The target is acylphosphatase-2, with this sequence: MSALTKASGALKSVDYEVFGRVQGVCFRMYTEEEARKLGVVGWVKNTRQGTVTGQVQGPEDKVNAMKSWLSKVGSPSSRIDRTNFSNEKEISKLDFSGFSTRY

The starting binder is a 122-residue nanobody: QVQLQESGGGLVQAGGSLRLSCAASGSISSIYFMGWYRQAPGKEREFVATISDGGSTYYADSVKGRFTISRDNAKNTVYLQMNSLKPEDTAVYYCAVKALLPDDESYATNYWGQGTQVTVSS

Computed backbone of the complex, before any changes:
């Protein structure tokens, strides 16, 4: 909690959607772990369309690292075909206290 | 190119143990995950275990408590200690790494070994 709020300067928020073989491969679990490792907050969810979507917030450098993971790496068994990012903006405070899976 | 060299497979009686090793070599920018998958005859390849670059481990339910994955980052080598082996563990075991290569850093891709046979007799 406190480590997630100690960033100075720009906090960023971005929405994402990951396309590919990304469901049934523990993608959400690995996303939570990577988010915890980087110290970013937000959420991750499977969609009916077979994608993984969510929101990431935190210091700009940490959000950029999470974007790289979501577009290049993913879970061990996943195959990422592409990742769309949207609503990227600077924010004044975090909207979440941690990183969670939504259903 | 990434080359994966597996070793440690063989024939063992039920209740026995084996230790698999797999060394990754070649031109590699980053290895994010190293792991083991297996394929029994007539079945699809299934996840067994993986370990992240930070040391976090993950196991299939069917092997928890019996198998232990570890890695030696200095040698780019992953190990699978398999204890209390059962006939249903019989399969070809494949080493896999999820890695970025210097000549294509767009996506981390899984690279696979040729497999090592594990046969558990009753």

The site on the target spans two helical stretches (M29 to K37 and W69 to V73), a loop (G74 to S78) and the start of a strand (I80 to R82). Residues are numbered sequentially along each chain, not by an antibody scheme. Every structure and binding outcome here is a computer prediction, not a measurement. Each round makes its swaps on the template, meaning the best design up to that point.

## Round 1: S56M

The first swap is S56M, and it is classed as enhancing predicted affinity. In CDR2, the binder's S56 hydrogen-bonds to target E33. Methionine gives up that bond and instead packs against target Y30 and E33. The longer, nonpolar side chain probably gains more by covering this helix surface than serine gains from an exposed hydrogen bond. M56 enters the template.

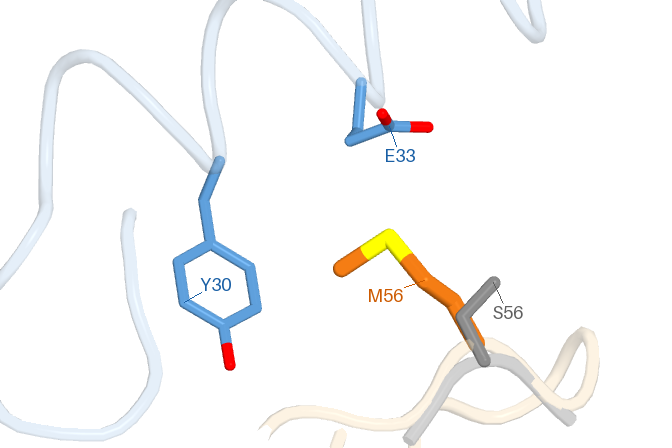
S56M beside target Y30 and E33, with the old side chain gray, the new one orange and the target's residues blue. Here and below, any dashes link polar atoms that lie close in one sampled model; some don't hold up in repeat predictions, and the text doesn't count them.

## Round 2: Y32I, K98H, N110L

Against the template, the Y32I, K98H, N110L variant is predicted to bind far worse. In the template, Y32 of CDR1 rests on target V73. In CDR3, K98 hydrogen-bonds to the backbone of target V73, S75 and S78 and to the S78 side chain, while N110 bonds to the backbone of target P76.

The variant cannot be placed reliably, so its contacts are unknown. Histidine lacks lysine's reach and leucine's side chain cannot hydrogen-bond, but no single swap can be blamed.

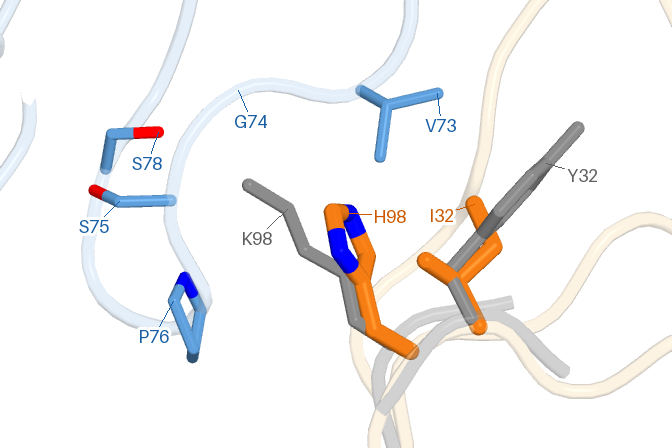
K98H and Y32I, laid onto the template's pose, near target V73, G74, S75, P76 and S78.

## Round 3: F33I, M56H

Together, F33I and M56H are expected to weaken the complex greatly. The binder's F33, in CDR1, packs against target Y30 and P76, bridging helix and loop, and its M56 also touches target Y30. No dependable binding arrangement emerges for the variant. Branched isoleucine may be a poor substitute for a flat ring, though losing methionine could also contribute. The template stands.

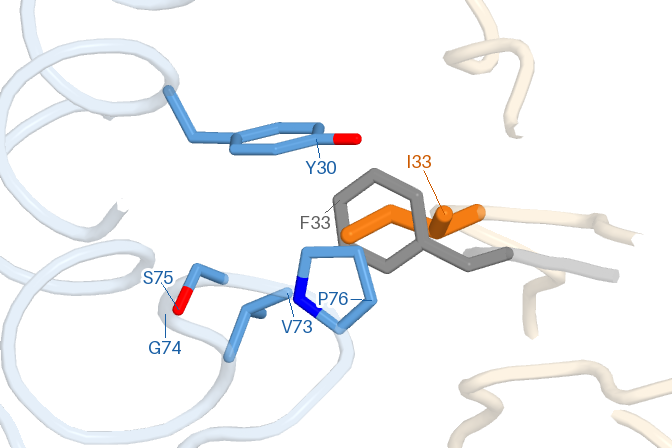
F33I with target Y30 and the stretch from V73 to P76.

## Round 4: F33D, S106N

F33D with S106N is predicted to leave the binder much less able to bind. The model finds no convincing placement. The binder's S106, in CDR3, only grazes target S71 and K72, so suspicion falls more naturally on position 33. Aspartate would put a small, charged group where a ring covers target Y30 and P76, although this pairing cannot prove that explanation.

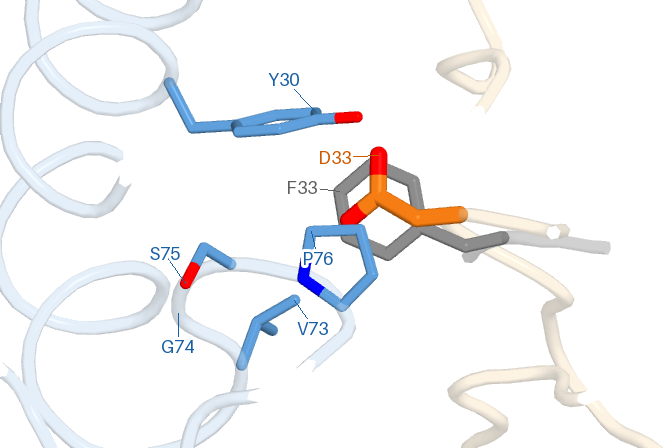
F33D facing target Y30, V73, G74, S75 and P76.

## Round 5: Y32S

Y32S is classed as sharply reducing predicted affinity. The binder's tyrosine packs against target V73, whereas serine scarcely reaches it. Because this swap comes alone, the loss belongs to position 32. The likely reason is that the valine needs a sizeable nonpolar partner, so the template keeps its ring.

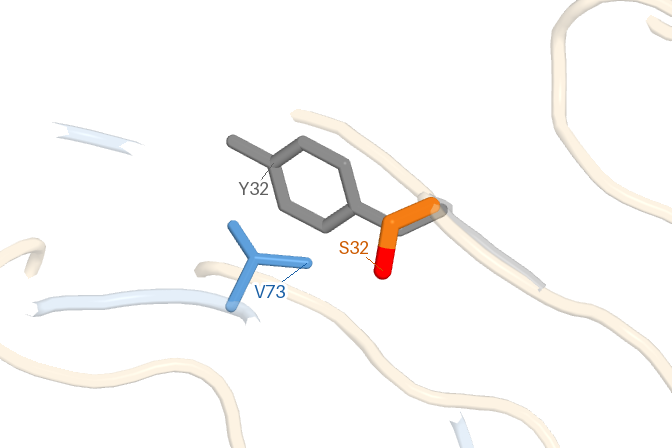
Y32S next to target V73.

## Round 6: K98R, E105Y, Y107F

The K98R, E105Y, Y107F variant is judged far worse than the template in predicted binding. The binder's R98 still bonds to the target loop's backbone, now including P76, but loses lysine's bond to the S78 side chain. The backbone hydrogen bond from binder position 105 to target K72 fades to a glancing touch. Binder Y107 packs on target I80 and D81 and bonds to the D81 backbone, while F107 lacks the hydroxyl, loses that bond and lies against target K72 and I80.

Elsewhere, binder Y32 gains packing on target W69 and binder A108 on target V73, but binder D53 comes near the like-charged target E34. The new packing apparently fails to repay the lost bonds and the repulsion.

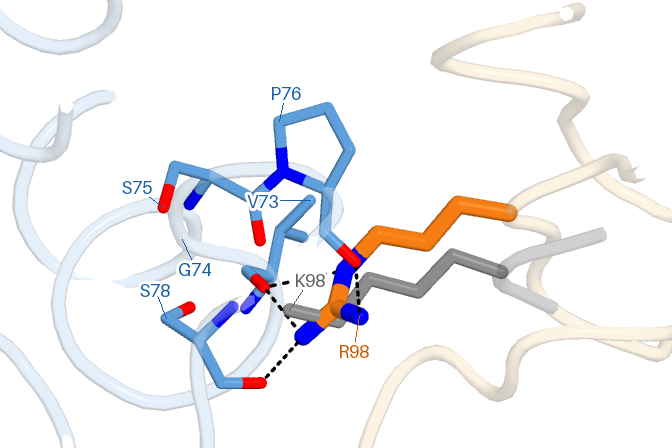
K98R among target V73, G74, S75, P76 and S78.

## Round 7: S106W

S106W is expected to weaken the complex. Tryptophan packs against target K72, which serine only brushes, but the neighboring binder residue E105 loses its backbone hydrogen bond to that same lysine. The bulky ring plausibly nudges CDR3 out of position, so an added contact can cost a more useful one. Serine stays.

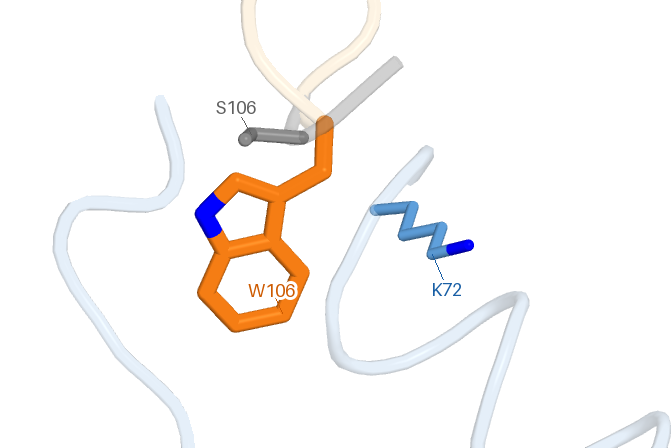
S106W alongside target K72.

## Round 8: Y32F, N110Q

Y32F with N110Q is predicted to make the binder better able to bind. The binder's F32 packs on target V73 as tyrosine did, and its Q110 keeps the hydrogen bond to the backbone of target P76. These unchanged contacts do not explain the gain, and neither swap can take sole credit. They do suggest that position 32 needs no hydroxyl. Both swaps join the template.

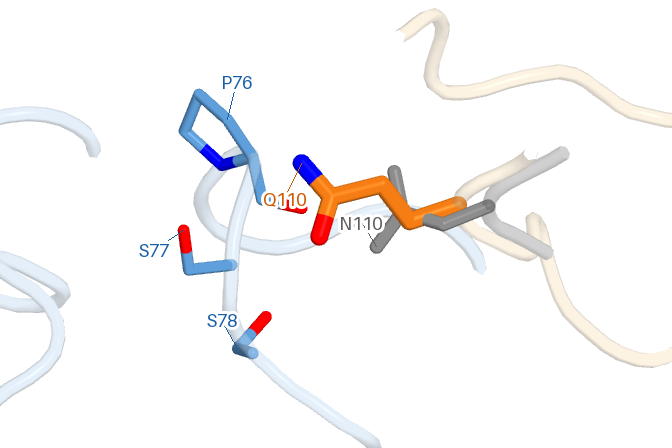
N110Q near target P76, S77 and S78.

## Round 9: F33H, M56R

The pair F33H and M56R is classed as reducing predicted affinity. The binder's H33 retains packing on target Y30 and P76, adds packing on S75 and hydrogen-bonds to the G74 backbone. Binder M56, which in this template packs only on target E33, gives way to an arginine that also forms a salt bridge with it.

Binder D53, however, now sits close to target E34. That repulsion, or the cost of burying more polar groups, may outweigh the new bonds. The template is unchanged.

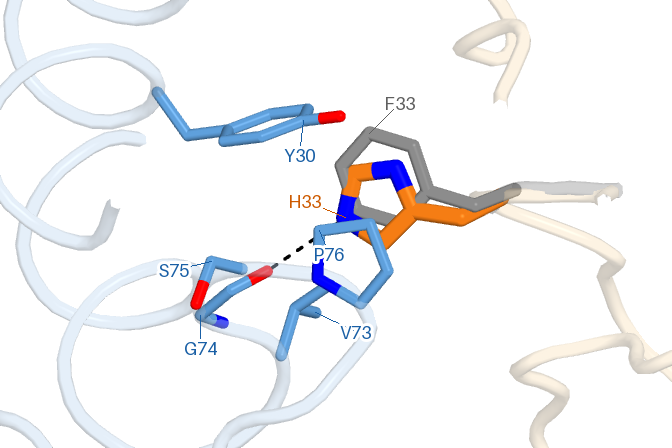
F33H with target Y30, V73, G74, S75 and P76.

## Round 10: F32V, S106E

Compared with the template, the F32V, S106E variant is modelled as binding far worse. Its position on the target is too uncertain to read contacts from. Valine shrinks the binder side chain that covers target V73, which may repeat the problem seen with serine. Glutamate at binder position 106 might seem suited to nearby target K72, but its separate effect is unknown.

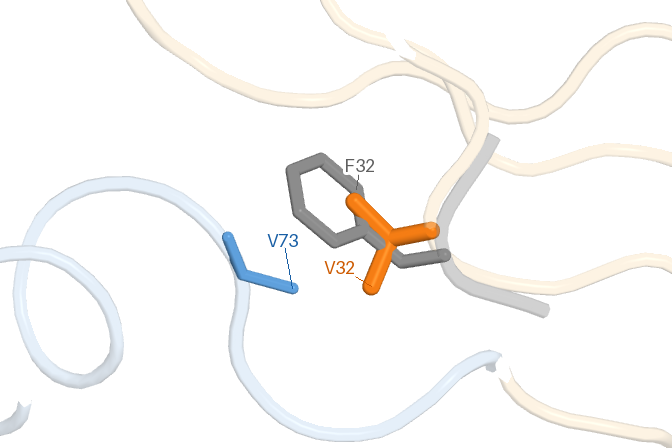
F32V beside target V73.

## Round 11: K98E, Y107F

Combining K98E with Y107F is expected to weaken the complex severely. No trustworthy model of the bound state results. The binder's K98 offers a positive, hydrogen-donating tip to backbone oxygens in the target loop, which glutamate would probably repel. Y107F also removes the hydroxyl that likely bonds to the backbone of target D81. Either change could matter, and neither is kept.

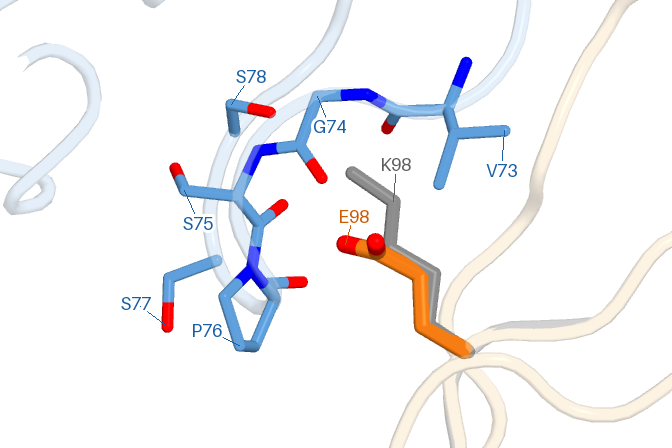
K98E, overlaid on the template's pose, with target V73 through S78.

## Round 12: F33L, Y107N, A108R

With F33L, Y107N and A108R, the binder is predicted to be far less able to bind. The model cannot settle on a placement. The swaps remove the binder rings that cover target Y30 and P76 and target I80 and D81. They also put a long, positive side chain at binder position 108, whose backbone bonds to that of the positive target K72. Each is a plausible cause.

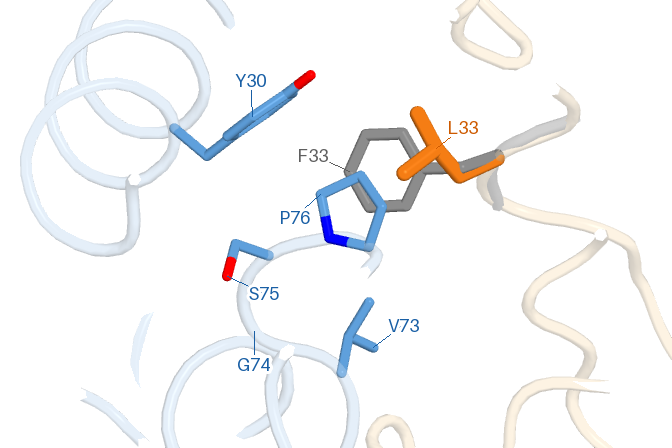
F33L, set onto the template's pose, near target Y30 and V73 through P76.

## Round 13: F33H, S52T, M56R

The combination F33H, S52T and M56R is classed as enhancing predicted affinity. The binder's H33 and R56 make the same contacts as in round 9, and its D53 again lies near target E34. In CDR2, binder S52 has no lasting contact with the target, but T52 packs against target Y30.

Round 9 differs only in lacking S52T, so threonine turns a predicted loss into a gain in this setting. Its extra methyl group probably fills space beside the target's ring. The gain comes even though binder Y37, in the framework, loses its hydrogen bond to target S77 and binder Q110 loses its bond to target P76. All three swaps enter the template.

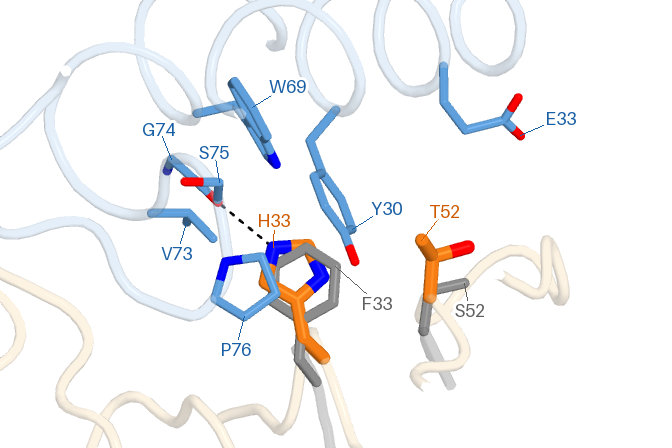
F33H and S52T with target Y30, E33, W69 and V73 through P76.

## Round 14: F32L, G54I, S106E

The F32L, G54I, S106E variant is judged far worse than the template in computed binding. It has no reliable bound arrangement. Leucine keeps binder position 32 nonpolar but removes the ring from target V73. Binder G54 lies at the fringe of target K37, and isoleucine may crowd that spot or strain the CDR2 turn. With S106E also present, the cause stays unresolved.

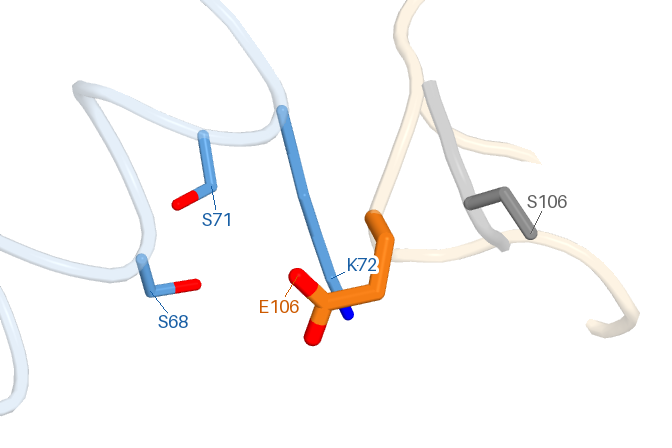
S106E, laid over the template's pose, near target S68, S71 and K72.

## Round 15: S106N, Y107H, A108Y

Together, S106N, Y107H and A108Y are expected to leave a much weaker complex. Where this variant would sit is unclear. Histidine may be too short to reproduce the bond from binder Y107 to the backbone of target D81. A tyrosine at binder position 108 could disturb the close backbone pairing with target K72. The template keeps its CDR3.

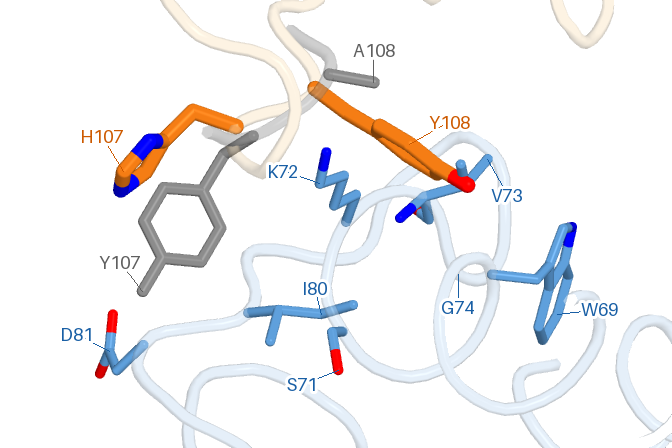
Y107H and A108Y, superimposed on the template's pose, with target W69, S71 through G74, I80 and D81.

## Round 16: D53Y, Y58I

D53Y with Y58I is predicted to leave the binder much less able to bind. Replacing the binder's D53 removes the repulsion from target E34, but also a salt bridge with target K37, and tyrosine makes no stable contact in return. Binder I58, also in CDR2, still packs on target M29 and Y30, though perhaps less fully than the ring. The salt bridge may be worth its awkward neighbor, but the two swaps cannot be separated. Neither is kept.

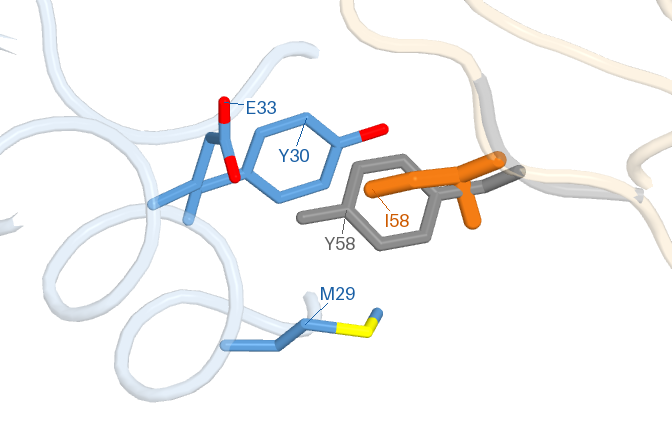
Y58I against target M29, Y30 and E33.

## What the target wants

The best design overall comes from round 13 and carries Y32F, F33H, S52T, S56R and N110Q. It has a confidently modelled interface and is predicted to bind far better than the start.

Its sequence is: QVQLQESGGGLVQAGGSLRLSCAASGSISSIFHMGWYRQAPGKEREFVATITDGGRTYYADSVKGRFTISRDNAKNTVYLQMNSLKPEDTAVYYCAVKALLPDDESYATQYWGQGTQVTVSS

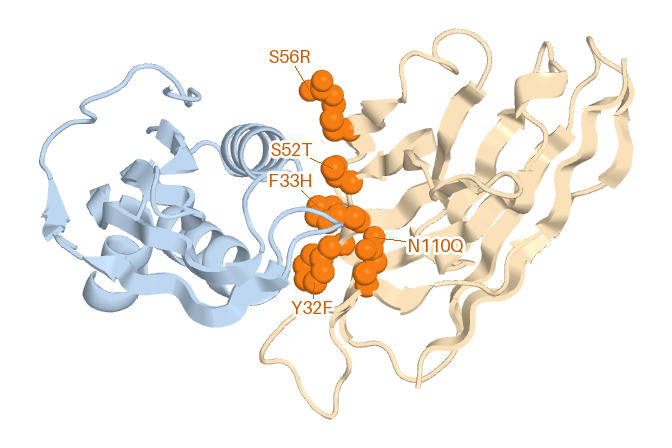
The whole final complex, with the target pale blue, the binder pale orange and the side chains that differ from the start as orange spheres.

The predictions favor rings in the binder's CDR1: phenylalanine or tyrosine at 32 over target V73, and at 33 a ring bridging target Y30 and P76. In CDR2 they favor surrounding target Y30 with binder T52, Y58 and T50, which hydrogen-bonds to it in the final model. Binder R56 and D53 supply opposite charges for target E33 and K37. The H33 and R56 pair improves on its template only when T52 accompanies it.

In CDR3, the predictions favor keeping K98 to bond with the target loop, Y107 against target I80 and D81, and the backbone bonds from E105 and A108 to target K72. They argue against shrinking binder position 32 or adding bulk at 106. Variants that lose the ring at 33 or replace K98 or Y107 also fare badly in prediction, though always alongside other swaps.